The target is a syntaxin N-terminal domain-containing protein from commelinid plants. Its site is a helical stretch that meets the loops and framework of a nanobody binder.

Target sequence: MKEYNEASKLADDISSMIVDRGSLPQSGPEIMRHTSAIRRKITILGTRLDSLEALLSKIPPKSITDKELHKRQDTLSNLKSKAKQMAASFNMSNFANRAYL

Starting nanobody: EVQLVESGGGLVQTGGSLRLSCTASGSISGFLAMGWYRQVPGTQYELVAGITSGGNLYYEDSVKGRFTISRDNAKNTLYLQMNSLKPEDTGMYYCAGLYRSNGRLSWGQGTQVTVSS

Co-folded model of the target and the binder:
Amino acid sequence: MKEYNEASKLADDISSMIVDRGSLPQSGPEIMRHTSAIRRKITILGTRLDSLEALLSKIPPKSITDKELHKRQDTLSNLKSKAKQMAASFNMSNFANRAYL
Amino acid sequence: EVQLVESGGGLVQTGGSLRLSCTASGSISGFLAMGWYRQVPGTQYELVAGITSGGNLYYEDSVKGRFTISRDNAKNTLYLQMNSLKPEDTGMYYCAGLYRSNGRLSWGQGTQVTVSS
């Protein structure tokens, strides 16, 4: 569960960074570095969620209760859904960015 | 806060047309951009068409020449005209609006488009 909490915090950080981008100059190296940092963190989040999914599939059946397994599966599903929606938000904000327009 | 509701999806044969509508519960003038996403479950959301508050347009390469995005600010409605539909256009279509102030998307619940071969 600690690893799931860390993934959730990374997702929140990415969301904040997307909002903060609106306060930066509309072009130049500062907004470009910020955008690259957001993209990198989205990639890191995806990798962490893939790793968590792989670890969950390797848990021996008798070493975890059905209830705990279901809880972890639901948490992972929710985080993956959140990550996909956040990537979509980033994609539209890039389209709307003044340097892009 | 603005609620988005899609309509116009359905089952259509290859080569057919559908017109999607997205009605907002309030003014859409607060969005920096609006667009249509599509998804096959378990995959990433694909932005198929977008329009900025300034009128700039985006189309994904696979839909250019076939899809047309438009909006009517007086009716608080976003449209997607889909022509020459293909089986690969099948998916759940979502209307979305990007808030100017916080970079968050408002999402609709989606409307299913199914294109039979």

Numbering runs sequentially along each chain, not by antibody convention. However plausible they look, all structures and outcomes here are computed, not measured. The starting design, our first lead, covers the target from Lys84 to Ala96. Swaps are always in the binder.

## Leu98→Tyr + Arg104→Ile

In CDR3, Leu98 rests on target Met92 and Ser93, while Arg104 has no lasting contact. Is this candidate predicted to bind more tightly or more loosely than the current lead?

Neither, so the lead stays. Tyr98 trades target Met92 for Ala96, and Ile104 stays clear. Binder Tyr37 gains hydrogen bonds while Leu32 and Leu105 lose contacts, so the changes may cancel.

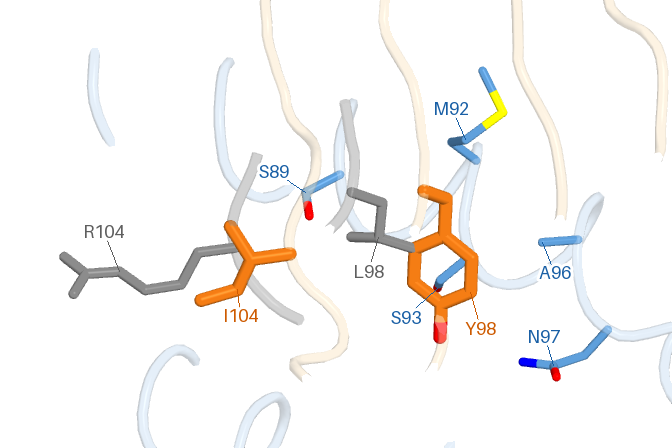
Leu98→Tyr + Arg104→Ile near target Met92, Ser93 and Ala96, with old side chains gray, new ones orange and target residues blue. Each close-up shows one of several predicted models, with close polar atoms joined by dashes; the text goes by what most predictions agree on, which may be fewer bonds.

## Ile51→Met + Leu105→Phe

Ile51 in CDR2 grazes target Phe95, and Leu105 in CDR3 lies against Ala88, Ser89 and Met92. Is the candidate a predicted improvement?

No, it is roughly equal. Both replacements keep the same partners, suggesting that a ring can do leucine's hydrophobic job at 105.

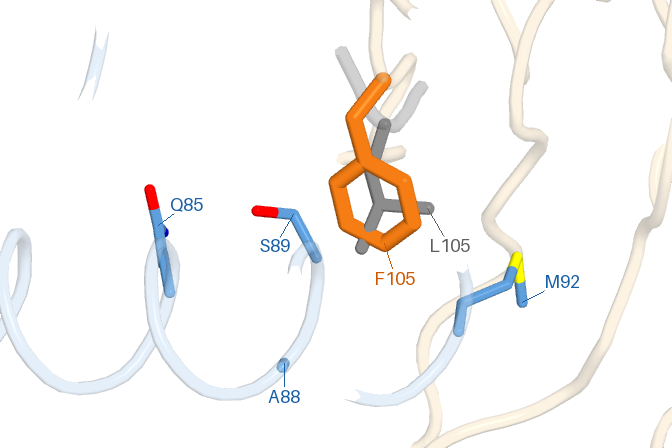
Leu105→Phe beside target Ala88, Ser89 and Met92.

## Gly50→Tyr + Leu105→Gly

Gly50 in CDR2 skims target Phe95, and Leu105 covers Ala88, Ser89 and Met92. Do these swaps strengthen the modelled hold?

No, it gets far weaker, and no reliable pose emerges. Glycine strips away a packing side chain, and tyrosine may be too bulky for position 50.

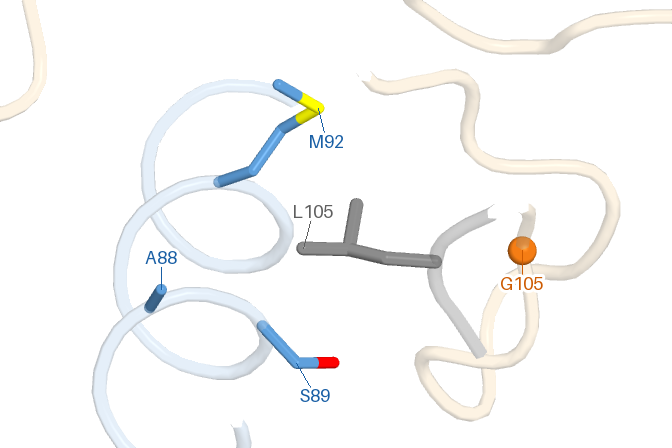
Leu105→Gly laid onto the earlier pose, by target Ala88, Ser89 and Met92.

## Gly50→Ser + Leu98→Asp

Gly50 lies at the edge of target Phe95, and Leu98 contacts Met92 and Ser93. Could this pair cost the binder some predicted grip?

Yes, a great deal, and its placement becomes uncertain. Burying aspartate's charge against methionine is probably costly, though Ser50 may contribute.

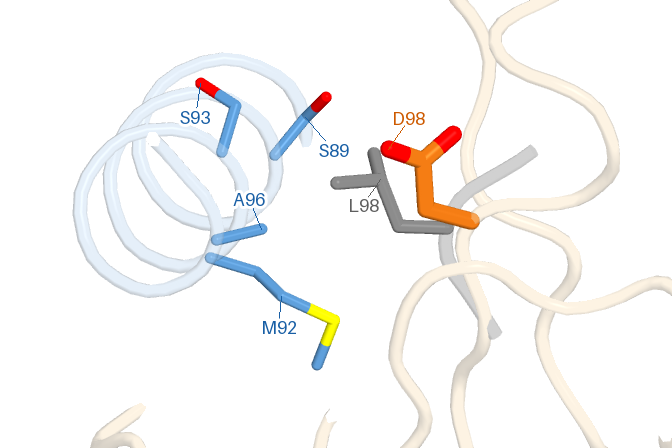
Leu98→Asp laid onto the earlier pose, near target Met92 and Ser93.

## Ala33→Val + Gly50→Met + Asn102→Phe + Leu105→Thr

Ala33 in CDR1 sits against target Met92 and Phe95. Gly50 brushes Phe95, Asn102 brushes Val19, and Leu105 spans Ala88, Ser89 and Met92. What happens to predicted affinity?

It falls sharply, with no dependable pose. Crowding near target Phe95 and poorer hydrophobic cover from Thr105 are both plausible causes.

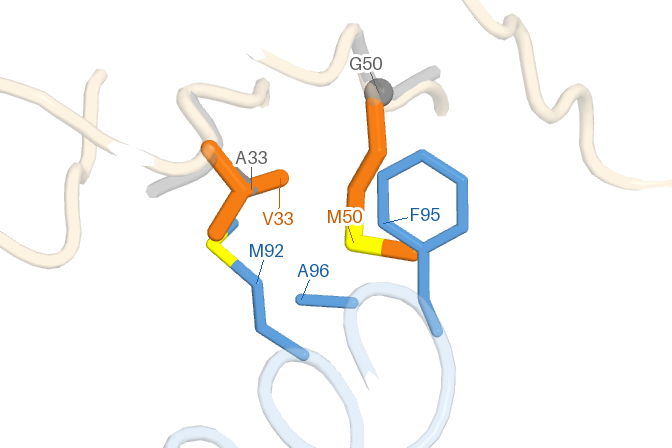
Ala33→Val + Gly50→Met laid onto the earlier pose, by target Met92, Phe95 and Ala96.

## Ile51→Thr + Leu57→Met + Asn102→Tyr + Arg104→Ile

Ile51 and Leu57 only graze target Phe95, Asn102 grazes Val19, and Arg104 has no steady partner. Is predicted binding tighter or looser?

Looser, and the pose is unresolved. The original contacts are too faint to explain why.

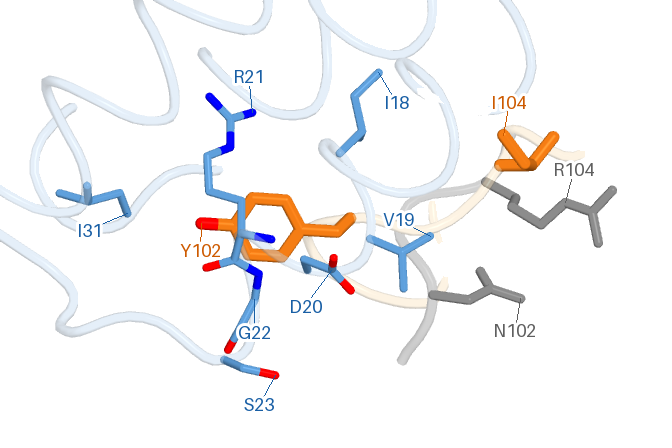
Asn102→Tyr + Arg104→Ile laid onto the earlier pose, near target Ile18, Val19 and Gly22.

## Leu57→Ile + Arg100→Leu

Leu57 in CDR2 skims target Phe95, while Arg100 in CDR3 makes no regular contact. Should we expect an improvement?

No, the prediction is a step backward, without a trustworthy pose. Contacts offer no explanation, though either swap might alter its loop's shape.

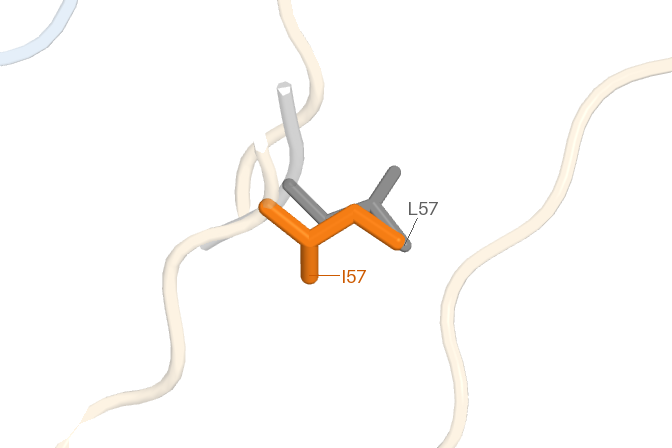
Leu57→Ile, with no target residue close enough to draw.

## Asn56→Arg + Asn102→Thr

Asn56 in CDR2 lightly touches target Phe95, as Asn102 does Val19. Do these swaps strengthen predicted binding?

Yes, and this candidate becomes the current lead. Arg56 hydrogen-bonds to the backbone of target Phe95 and lies against Phe95 and Arg98, while Thr102 has no steady contact. Arginine's reach probably outweighs the repulsion from target Arg98, although the swaps are not tested separately.

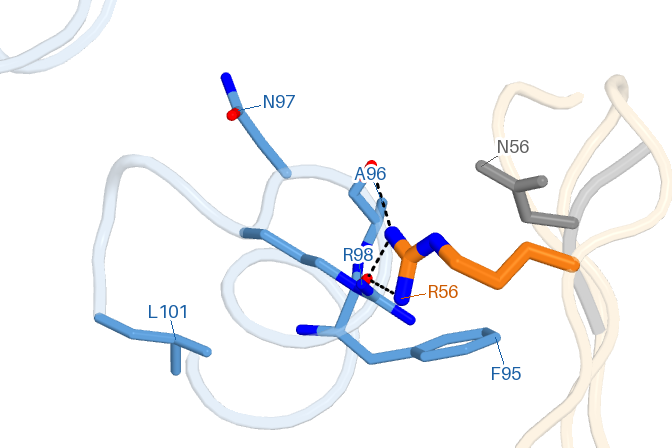
Asn56→Arg beside target Phe95 and Arg98.

## Leu57→Phe + Leu105→Ile

In the current lead, Leu57 grazes target Phe95 and Leu105 rests on Ser89 and Met92. Could the modelled grip suffer?

Yes, it loosens. Both positions keep their partners, but framework Tyr45 loses target Ala88 and Leu47 loses Asn91. The altered shapes may shift how the binder sits.

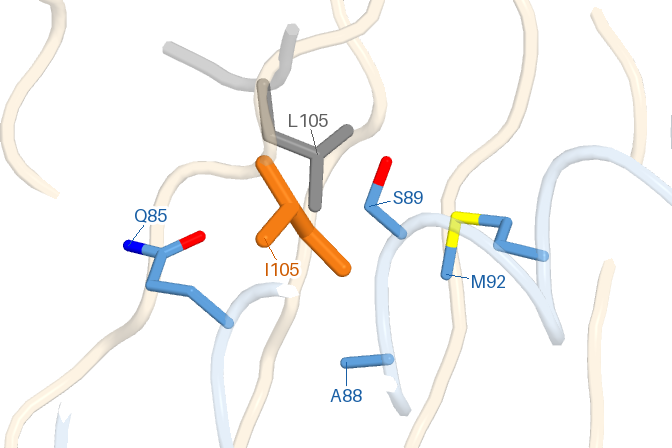
Leu105→Ile by target Ala88, Ser89 and Met92.

## Gly50→Ser + Arg56→Ile

Gly50 borders target Phe95, while Arg56 bonds to that residue's backbone and leans on Arg98. What does the pair do to computed affinity?

It lowers it greatly, leaving no credible pose. Isoleucine's side chain cannot form that hydrogen bond, and Ser50 is again a suspect.

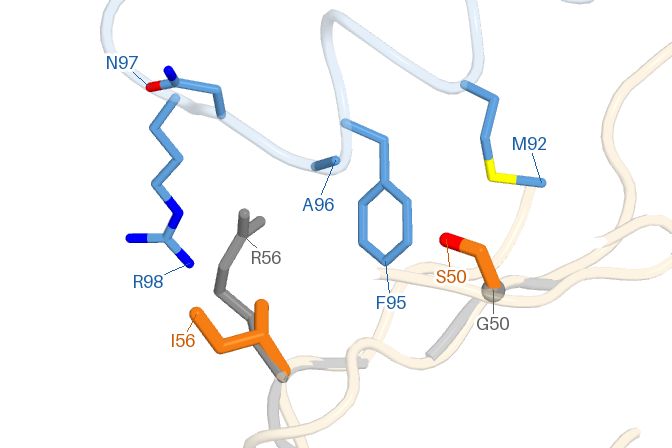
Arg56→Ile + Gly50→Ser laid onto the earlier pose, near target Met92, Phe95 and Arg98.

## Arg56→Gln + Leu98→Ser

Arg56 engages target Phe95 and Arg98, and Leu98 meets Met92 and Ser93. Is the candidate expected to be a tighter or a looser binder?

Much looser, with its position in doubt. Glutamine may fall short of arginine's reach, and serine offers little surface for packing.

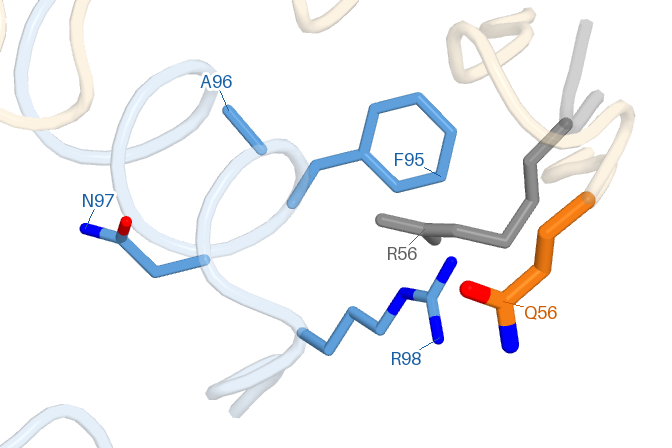
Arg56→Gln near target Phe95 and Arg98.

## Ala33→Ser + Leu57→Met

Ala33 now nestles against target Phe95 and Ala96, and Leu57 skims Phe95. Is this a predicted improvement on the current lead?

No, it is a step backward. Ser33 keeps only target Phe95, Met57 still just skims it, and binder Leu47 loses Asn91. A hydroxyl may suit this nonpolar patch poorly, though every candidate replacing Leu57 has slipped.

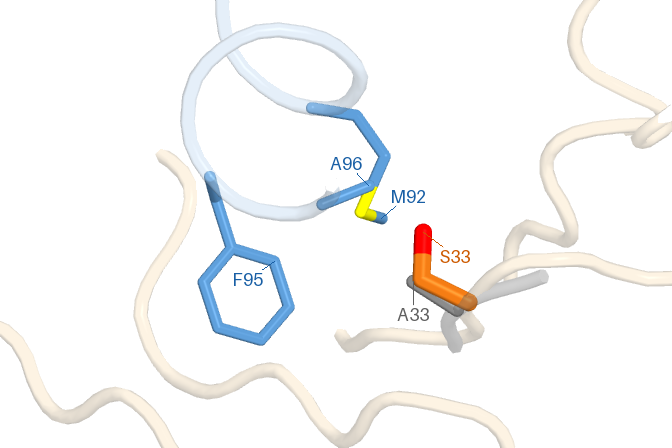
Ala33→Ser by target Met92, Phe95 and Ala96.

## Gly50→Tyr + Ala96→Lys

Gly50 grazes target Phe95, and the binder's own Ala96, at the base of CDR3, grazes Met92. Does the modelled hold strengthen?

No, it weakens severely, and no convincing pose remains. Both swaps add bulk where there may be little room, and lysine brings charge toward a hydrophobic surface.

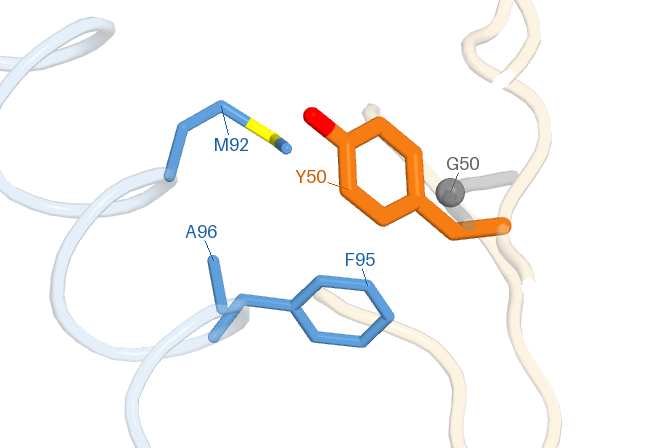
Gly50→Tyr near target Met92, Phe95 and Ala96.

## Gly35→Ile + Tyr58→Phe

Gly35 in CDR1 just reaches target Met92, and Tyr58 in CDR2 presses on Phe95. Could these swaps cost any predicted grip?

Yes, much of it, and the pose is unclear. Phenylalanine preserves the ring, so crowding by Ile35 seems the likelier cause.

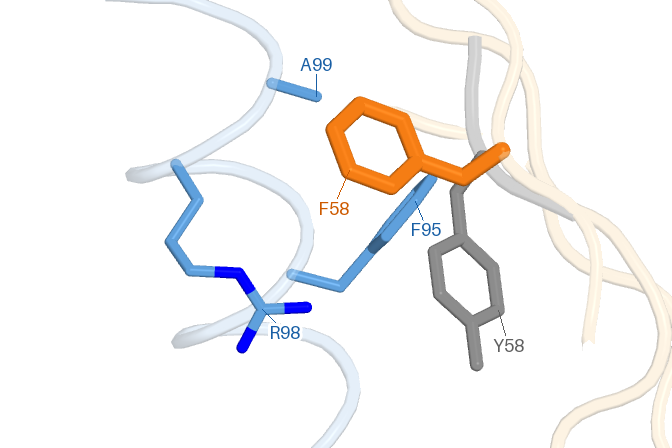
Tyr58→Phe beside target Phe95 and Arg98.

## Leu98→Trp + Gly103→Asn

Leu98 lies on target Met92 and Ser93, and Gly103 brushes Ser89. What do these swaps do to predicted affinity?

They raise it, making this the current lead. Trp98 covers target Ser93 and Ala96, Asn103 brushes Ile18, and binder Leu47 loses Asn91. Tryptophan's broad ring may fit well over these small residues, but tyrosine reached the same pair without a gain, so Asn103 may share the credit.

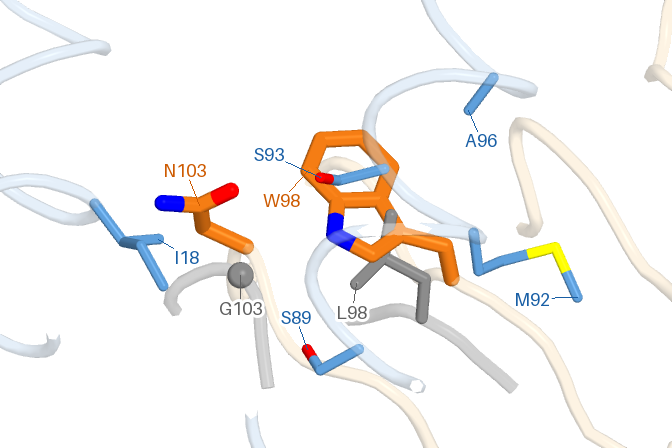
Leu98→Trp + Gly103→Asn near target Ile18, Ser93 and Ala96.

## Ile28→Leu + Tyr58→Gly + Tyr99→Asp + Ser101→Arg

Of these residues, only Tyr58 steadily contacts the target, at Phe95. Is predicted binding tighter or looser?

Tighter, and the candidate takes the lead. Gly58 hardly meets target Phe95, binder Arg56 stops packing against it, and the other three replacements make no lasting contact. The contacts do not explain the gain, but the ring at 58 appears dispensable.

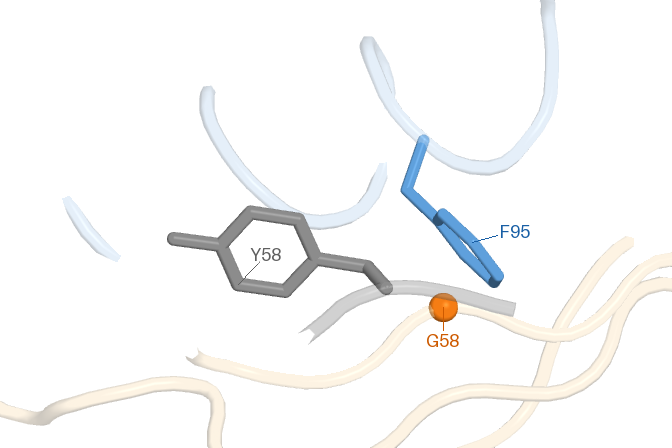
Tyr58→Gly beside target Phe95.

## What the target wants

The best design carries Ile28→Leu + Asn56→Arg + Tyr58→Gly + Leu98→Trp + Tyr99→Asp + Ser101→Arg + Asn102→Thr + Gly103→Asn. It is predicted to bind far better than the start, with moderate confidence in its interface.

Final nanobody: EVQLVESGGGLVQTGGSLRLSCTASGSLSGFLAMGWYRQVPGTQYELVAGITSGGRLGYEDSVKGRFTISRDNAKNTLYLQMNSLKPEDTGMYYCAGWDRRTNRLSWGQGTQVTVSS

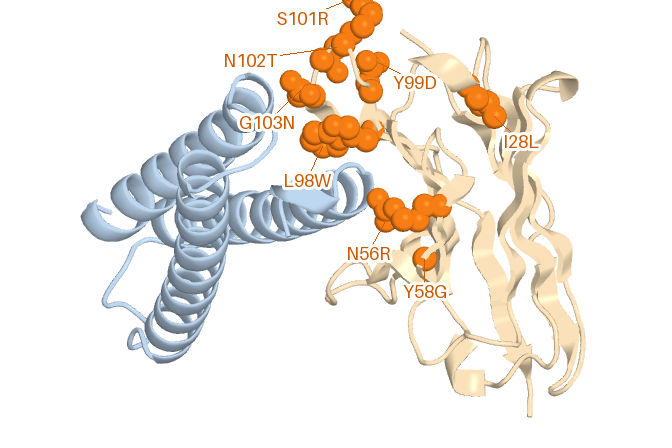
The final complex, with the target pale blue, the binder pale orange and changed side chains as orange spheres.

The predictions favor hydrophobic cover along the target helix. Framework Tyr37, Tyr45 and Trp107 gather around target Ala88, with Tyr37 hydrogen-bonding to its backbone. Binder position 105 suits leucine or phenylalanine over target Met92, and position 98 suits a large hydrophobic side chain, best of all tryptophan, which ends up on Ser89 and Ser93. Around target Phe95, the models favor small Ala33 and Thr52 for packing, and long Arg56 for a backbone hydrogen bond.

Although each swap is tested only alongside others, the predictions argue against enlarging binder Gly35, Gly50 or Ala96, replacing Ala33, Arg56 or Leu57, and putting small or polar residues at 98 or 105.